Side-chain substitutions in a minibinder against dUTP diphosphatase

The target was dUTP diphosphatase from Pseudomonadota, an enzyme that hydrolyzes dUTP to dUMP and pyrophosphate.

Target sequence, possibly a single domain of the protein: MLIKALHPDFIMPTKGTDRAGAIDLYMPVSGWTTAVSTRVGLGFAAAIPAGHVGLIVPRSGVGTKNGLELNNTVGVIDADYRGEWVSWIRTKNGQRFEWNKGDRILQAIIVPVTSPTLKLVDELDDTSRGAGGFGSTGV

Starting sequence of the 88-residue minibinder: GKRTLEEVLELLRKVALEFGEEAVKLLEEFIKKAKKEKDIYKVFAEFYEEFMKWAEKNGYDLDKDPDLFEKFFNLLREAWDLFKKEKQ

The predicted pose of the binder on its target:
Amino acid sequence: MLIKALHPDFIMPTKGTDRAGAIDLYMPVSGWTTAVSTRVGLGFAAAIPAGHVGLIVPRSGVGTKNGLELNNTVGVIDADYRGEWVSWIRTKNGQRFEWNKGDRILQAIIVPVTSPTLKLVDELDDTSRGAGGFGSTGV
Amino acid sequence: GKRTLEEVLELLRKVALEFGEEAVKLLEEFIKKAKKEKDIYKVFAEFYEEFMKWAEKNGYDLDKDPDLFEKFFNLLREAWDLFKKEKQ
Repeated sequence: MLIKALHPDFIMPTKGTDRAGAIDLYMPVSGWTTAVSTRVGLGFAAAIPAGHVGLIVPRSGVGTKNGLELNNTVGVIDADYRGEWVSWIRTKNGQRFEWNKGDRILQAIIVPVTSPTLKLVDELDDTSRGAGGFGSTGV
Repeated sequence: GKRTLEEVLELLRKVALEFGEEAVKLLEEFIKKAKKEKDIYKVFAEFYEEFMKWAEKNGYDLDKDPDLFEKFFNLLREAWDLFKKEKQ
């Protein structure tokens, strides 16, 4: 994935391990948030590979420990987006959460996706599941 | 920081007017609650949820008007810090 720095204090995203599914994102600027969300620019743009999307979430330790969440739940970055990666972050219970420049509070996952053509129909085909939600198919 | 609570509240009123008069009414109700209540976390969380619901119904969202929301929310968080200090 090609990355273009947009901030003088940009730090290159890293993986925790070689096989980590998530990429740790570094905060280029110190800040804070509460129940009122803060817009955070991550200081870079990227070319996500075609047929993929980027998903931005809090890092699991930070999110669980501090009740940190994204205002839209998960940031979705389309493969043709070339702007700065931005997130709106807040605390669930309204407590003050602070970060320093260089902290890793967010992570990204690059996920393969399909882009189906949408077609409105009157009927759907029959399946063993049908309209029967949970555990409707045996095993 | 450098600004007083009343200075920040006045700036908040100006930015709320950019959303419209109903947004100003929501803000004024919130200011009354914030001055009265001890639980700043709850008051601000409730206002955020109420304001975001109002904004959505009125065709505003974070993706369409990010600079306006950021200006308002930066002032709102500054007010949070000042209210917290006054109640200590």

The site on the target comprised strand residues W32, T38, R39, W88 and R90, together with loop residues T34, A35, V36, S37, N71, G94, Q95 and R96. It thus offered aromatic rings, small hydrophobic and polar groups, and positively charged arginines. The binder faced it with helix 3, helix 4 and the loop between them.

All structures and outcomes here were predicted by a model, and none was tested experimentally. Each step was made on the best design so far, called the reference, and judged against it.

Step 1. Y48A and E70Q were made together in the starting design. Binder Y48, on helix 3, had rested against target V36, S37 and R90 and formed hydrogen bonds with S37 and N71. Binder E70, on helix 4, had touched target W88 and formed a salt bridge with R39. The variant ranked far lower and was discarded. The model could not place it reliably on the target. Losing the aromatic ring, the negative charge or both could have been responsible.

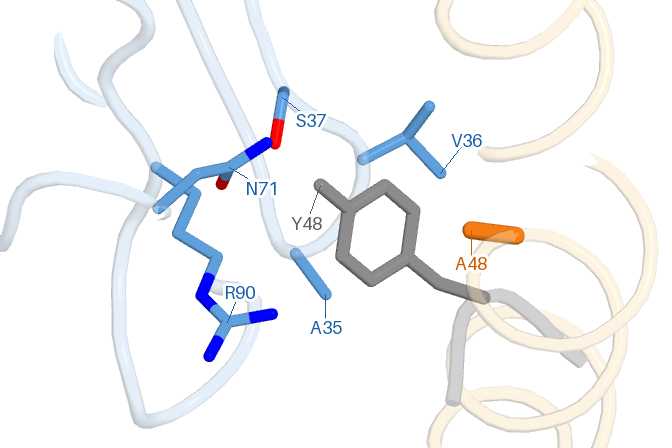
Binder substitution Y48A, with the old side chain in gray, the new one in orange, and target A35, V36, S37, N71 and R90 in blue. In every panel, a dashed line is a polar contact in that particular model; the text goes by what most predictions agree on, which may be fewer bonds.

Step 2. E49K and D67R reversed two binder charges. E49, on helix 3, had formed a salt bridge with target R90, and D67, on helix 4, with target R39. The calculation strongly disfavored the pair, so the reference stayed. No dependable binding arrangement emerged. Positive side chains facing arginines probably turned attraction into repulsion, though the share of each substitution was unknown.

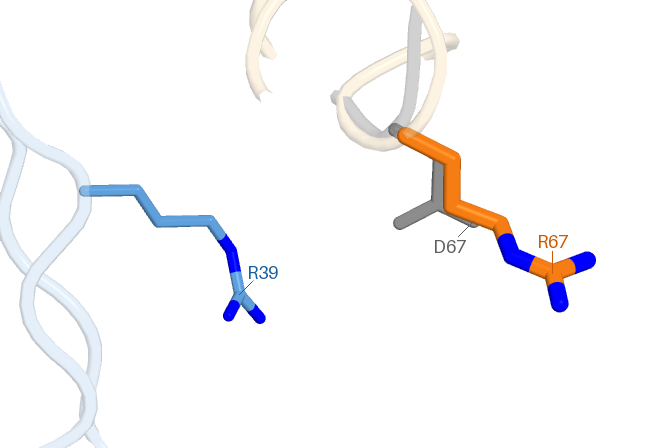
Binder substitution D67R beside target R39.

Step 3. R77L put leucine on helix 4, where the binder's arginine had lain against target W32, V36 and T38 and made hydrogen bonds to T38 and the S37 backbone. The predicted effect was strongly negative, and the substitution was dropped. The binder's position became uncertain. Leucine is shorter than arginine and has no side-chain donor, suggesting that hydrophobic contact alone was insufficient here.

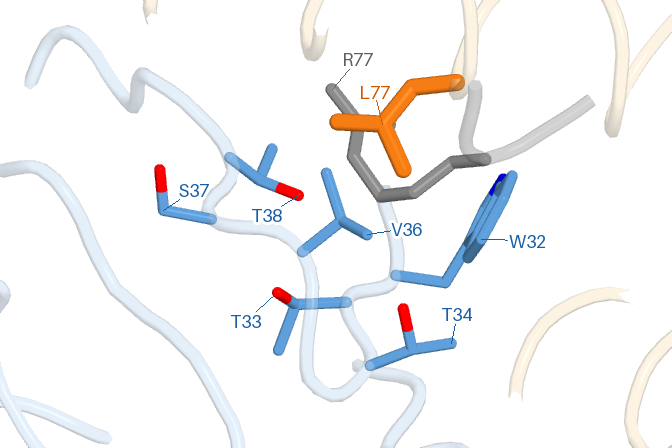
Binder substitution R77L among target W32, T33, T34, V36, S37 and T38.

Step 4. Y48H was combined with L76F. Binder Y48 had spanned target V36, S37, N71 and R90, while L76, on helix 4, had touched target V36. This combination was computed to be highly unfavorable and was not kept. It yielded no trustworthy complex. Histidine may have fallen short of tyrosine's reach, or phenylalanine may have crowded V36, but the step could not separate these possibilities.

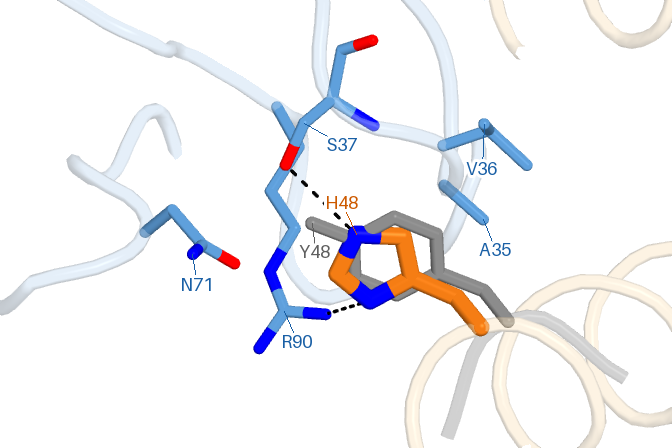
Binder substitution Y48H with target A35, V36, S37, N71 and R90.

Step 5. Y48V alone replaced the binder ring that lay against target V36, S37 and R90. The design ranked far below the reference, which was retained. Although the variant could not be docked with any certainty, the loss could be assigned to position 48. Valine is hydrophobic, but it probably covered too little of this surface, and it offers no side-chain hydrogen bond.

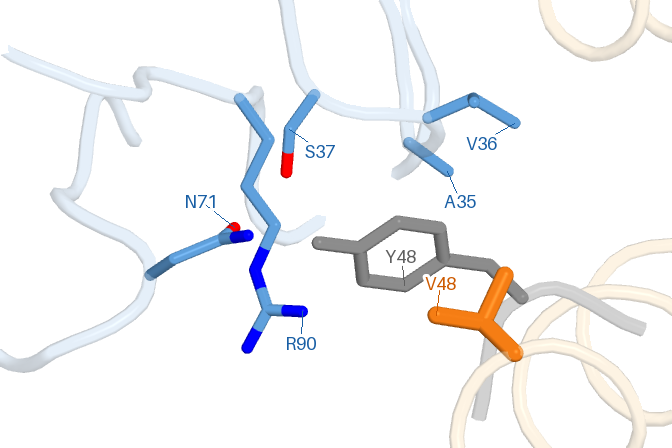
Binder substitution Y48V with target A35, V36, S37, N71 and R90.

Step 6. A45E and E49L moved a negative charge one turn along the binder's helix 3. A45 had only grazed target A35, whereas E49 had paired with target R90. The modelled interface deteriorated sharply, and neither substitution was carried forward. With no reliable placement to inspect, the cause remained open: the salt bridge may have been missed, or glutamate may have fitted poorly in alanine's small space.

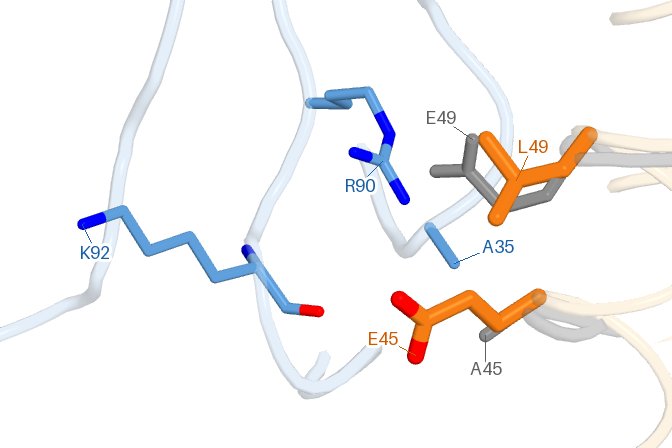
Binder substitutions A45E and E49L near target A35, R90 and K92.

Step 7. Y48W enlarged the binder's aromatic ring and removed the hydroxyl from a residue that had hydrogen-bonded to target S37 and N71. It was heavily disfavored by the calculation, leaving the starting design as the reference. The model found no convincing way to seat it. Aromatic character was apparently not enough, and tyrosine's particular shape or hydrogen bonding probably mattered.

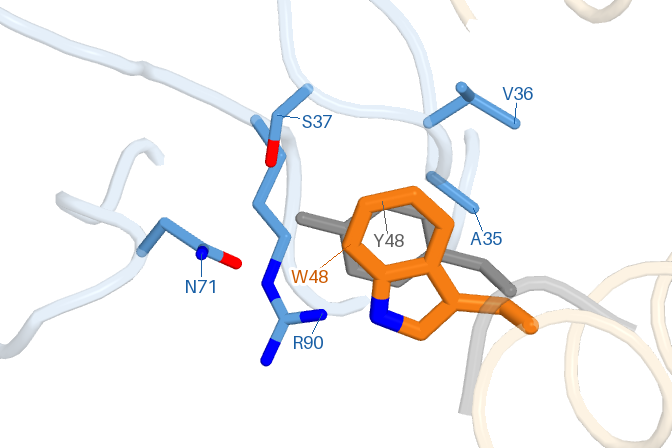
Binder substitution Y48W with target A35, V36, S37, N71 and R90.

Step 8. R77K exchanged one positive binder side chain for another. The arginine had contacted target W32, V36 and T38, with hydrogen bonds to T38 and the S37 backbone. The variant ranked higher and became the reference. K77 kept the contact with W32 and the hydrogen bond to T38, but bonded to the backbone of W32 instead of S37. Binder F73 also gained contact with target S37. Lysine's slimmer tip may have fitted this stretch better while supplying the donor that leucine lacked.

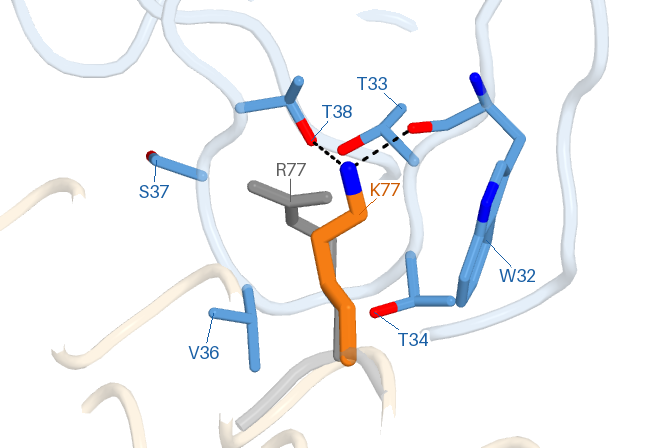
Binder substitution R77K among target W32, T33, T34, V36, S37 and T38.

Step 9. E70R reversed the charge of the binder glutamate that had lain along target R39 and W88 and formed a salt bridge with R39. The predicted effect was large and negative, so E70 stayed. No well-defined complex was obtained. The likeliest explanation was that the new arginine repelled R39, with its extra bulk possibly adding to the cost.

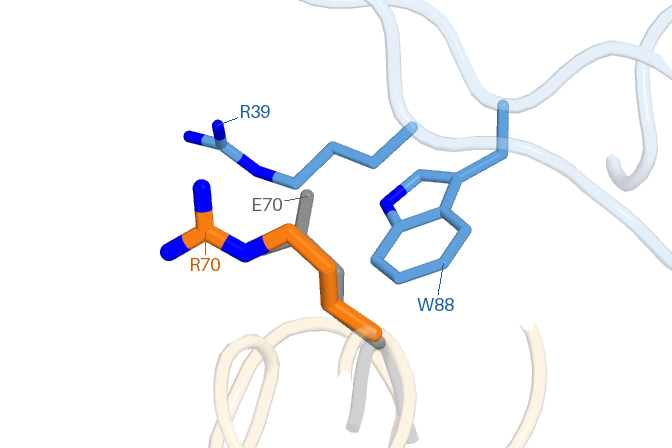
Binder substitution E70R beside target R39 and W88.

Step 10. G1S altered the binder's first residue, in a loop with no persistent contact with the target. The ranking was essentially unchanged, and the reference was kept. Serine made no lasting contact either, presumably because this end of the chain lay away from the interface.

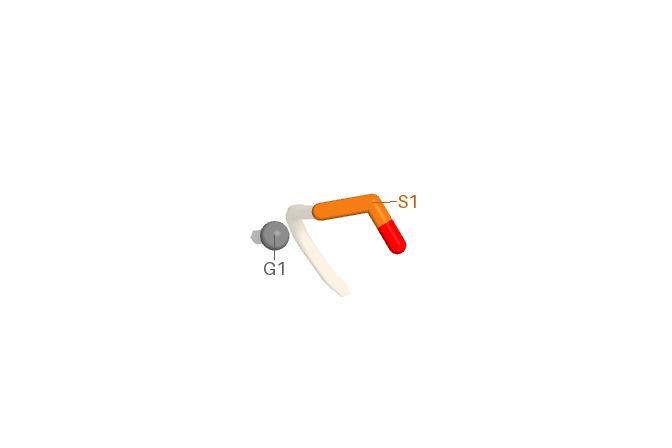
Binder substitution G1S, with no target residue near enough to be drawn.

Step 11. E50K reversed a charge on the binder's helix 3, at a residue that had not consistently touched the target. The calculation neither favored nor disfavored it appreciably, and it was not adopted. K50 likewise stayed clear of the target, although binder Y41 gained contact with target Q95. The reversal was probably tolerated because position 50 had no charged partner across the interface.

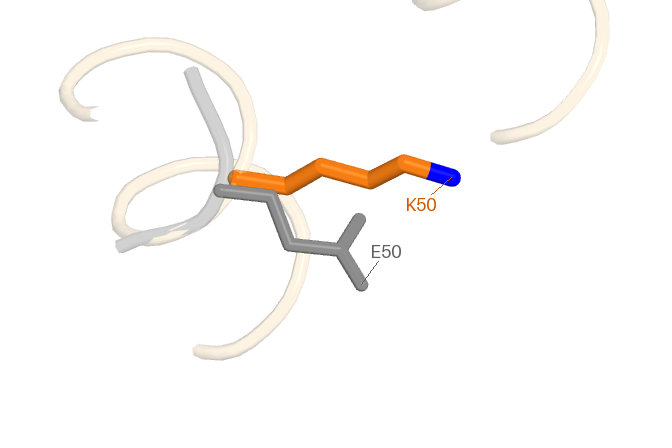
Binder substitution E50K, with no target residue close enough to appear.

Step 12. P66A replaced a proline on the binder's helix 4 that only brushed target R39 and W88 in the reference. The predicted effect was about neutral, and proline was retained. Alanine touched the same residues just as lightly, while binder E70 lost its contact with W88. Neither the proline ring nor that contact appeared decisive.

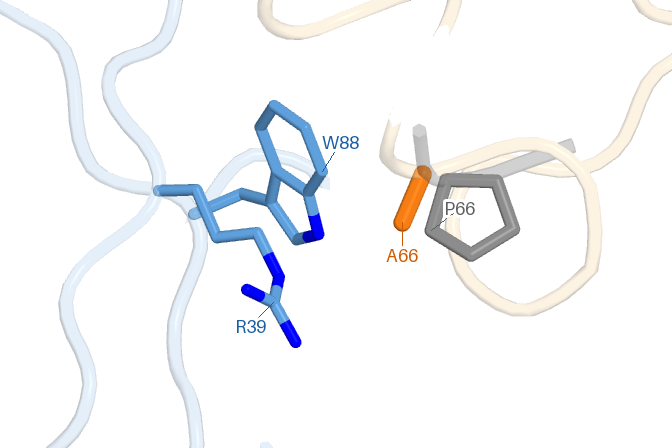
Binder substitution P66A near target R39 and W88.

Step 13. Y48Q put a flexible amide in place of the binder tyrosine, which now contacted target A35, V36, S37 and R90 and hydrogen-bonded to S37 and N71. The modelled interface deteriorated greatly, and the variant was set aside. Q48 touched V36 and bonded to the backbones of A35 and S37, but did not engage N71 or R90. Binder Y41 gained contacts with target A35, K92 and N93. Meanwhile, binder L62 lost target N71, binder W80 lost target W32, and binder D67 lost its salt bridge to R39. The new hydrogen bonds apparently could not replace the ring's broad contact and the interactions lost elsewhere.

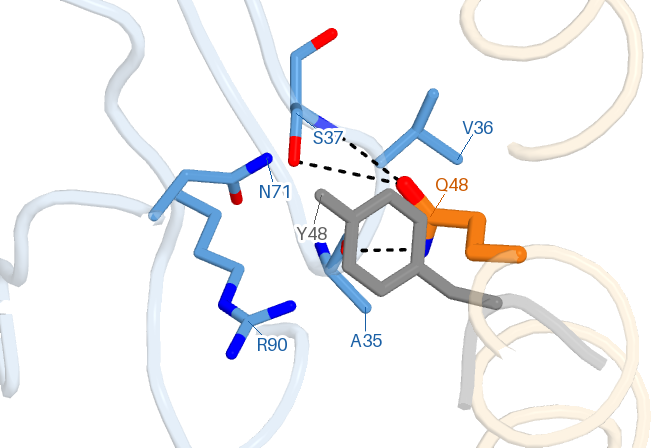
Binder substitution Y48Q with target A35, V36, S37, N71 and R90.

Step 14. L62M and W80I were introduced together. Binder L62, in the loop, had touched target N71 and W88, and binder W80, on helix 4, had lain against target W32, T34 and R96. The modelled interface improved, and both substitutions joined R77K in the reference. M62 kept only the W88 contact, and I80 merely skimmed target T34 and V36. Binder Y41 left target G94 for T34 and R96, and binder Y48 lost its hydrogen bond to S37. Removing the bulky tryptophan may have made room for Y41, or flexible methionine may have suited W88. Neither substitution was tried alone, so neither could be credited.

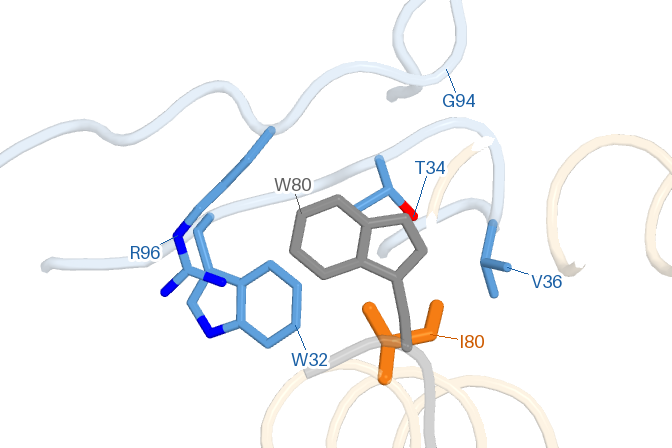
Binder substitution W80I among target W32, T34, V36, G94 and R96.

Step 15. E70D shortened by one methylene the binder side chain that touched target R39 and W88 and formed a salt bridge with R39. The design ranked much lower and was not kept. D70 preserved the salt bridge but lost the packing, and the binder shifted on the target. Binder Y41 and F44 came against target W32, and Y41 hydrogen-bonded to R96, while binder Y48 lost its contacts with target A35 and S37 and its bond to N71. Length therefore seemed to matter as well as charge, perhaps because the shorter acid reached R39 only by displacing the binder.

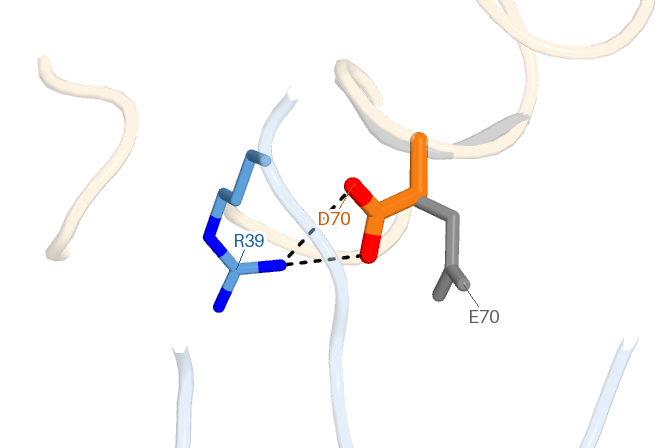
Binder substitution E70D beside target R39, with the old binder superimposed on the new pose.

Step 16. Y48E placed an acid where the binder tyrosine had contacted target A35, V36, S37 and R90 and hydrogen-bonded to N71. It was computed to be very unfavorable, and the reference stood. E48 touched V36 and S37, hydrogen-bonded to the side chain and backbone of S37, and formed a salt bridge with R90, but made no bond to N71. Binder F44 gained target V36, while binder Y41 moved from T34 and R96 back to G94. Even a complementary charge apparently could not make up for tyrosine's shape and its reach to N71.

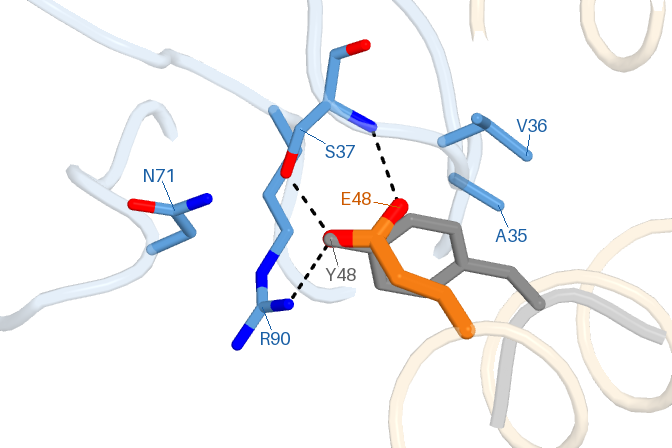
Binder substitution Y48E with target A35, V36, S37, N71 and R90.

The best design overall came from step 14 and carried L62M, R77K and W80I. It ranked far higher than the starting design, and its interface was predicted with confidence.

Final sequence: GKRTLEEVLELLRKVALEFGEEAVKLLEEFIKKAKKEKDIYKVFAEFYEEFMKWAEKNGYDMDKDPDLFEKFFNLLKEAIDLFKKEKQ

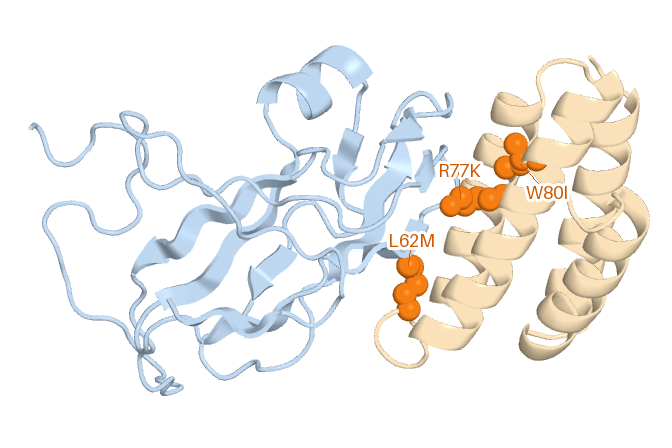
The whole final complex, with the target in pale blue, the binder in pale orange and the side chains that differ from the start as orange spheres.

For this target, the predictions favored an interface built around binder positions 48, 70 and 77. At 48 they favored tyrosine, lying across target A35, V36, S37 and R90 and bonding to N71, over every replacement tried. Phenylalanine was untested, so the hydroxyl's own contribution remained unknown. At 70 they favored glutamate, with both the charge and the length to meet target R39. At 77 they favored a long, positive hydrogen-bond donor toward target W32 and T38, with lysine ahead of arginine and leucine far behind.

Around these, the favored binder set hydrophobic M62, F73 and L76 against the surface formed by target W88 and V36, laid Y41 against target T34 and R96, and paired D67 and D81 with target R39 and R96, respectively. M62 and I80 were supported only as a pair, and the substitutions at binder positions 1, 50 and 66 made little difference. The predictions argued against placing positive charges opposite the target's arginines, shortening E70, removing the donor at 77, or trading Y48 for another side chain, even one that made new polar contacts.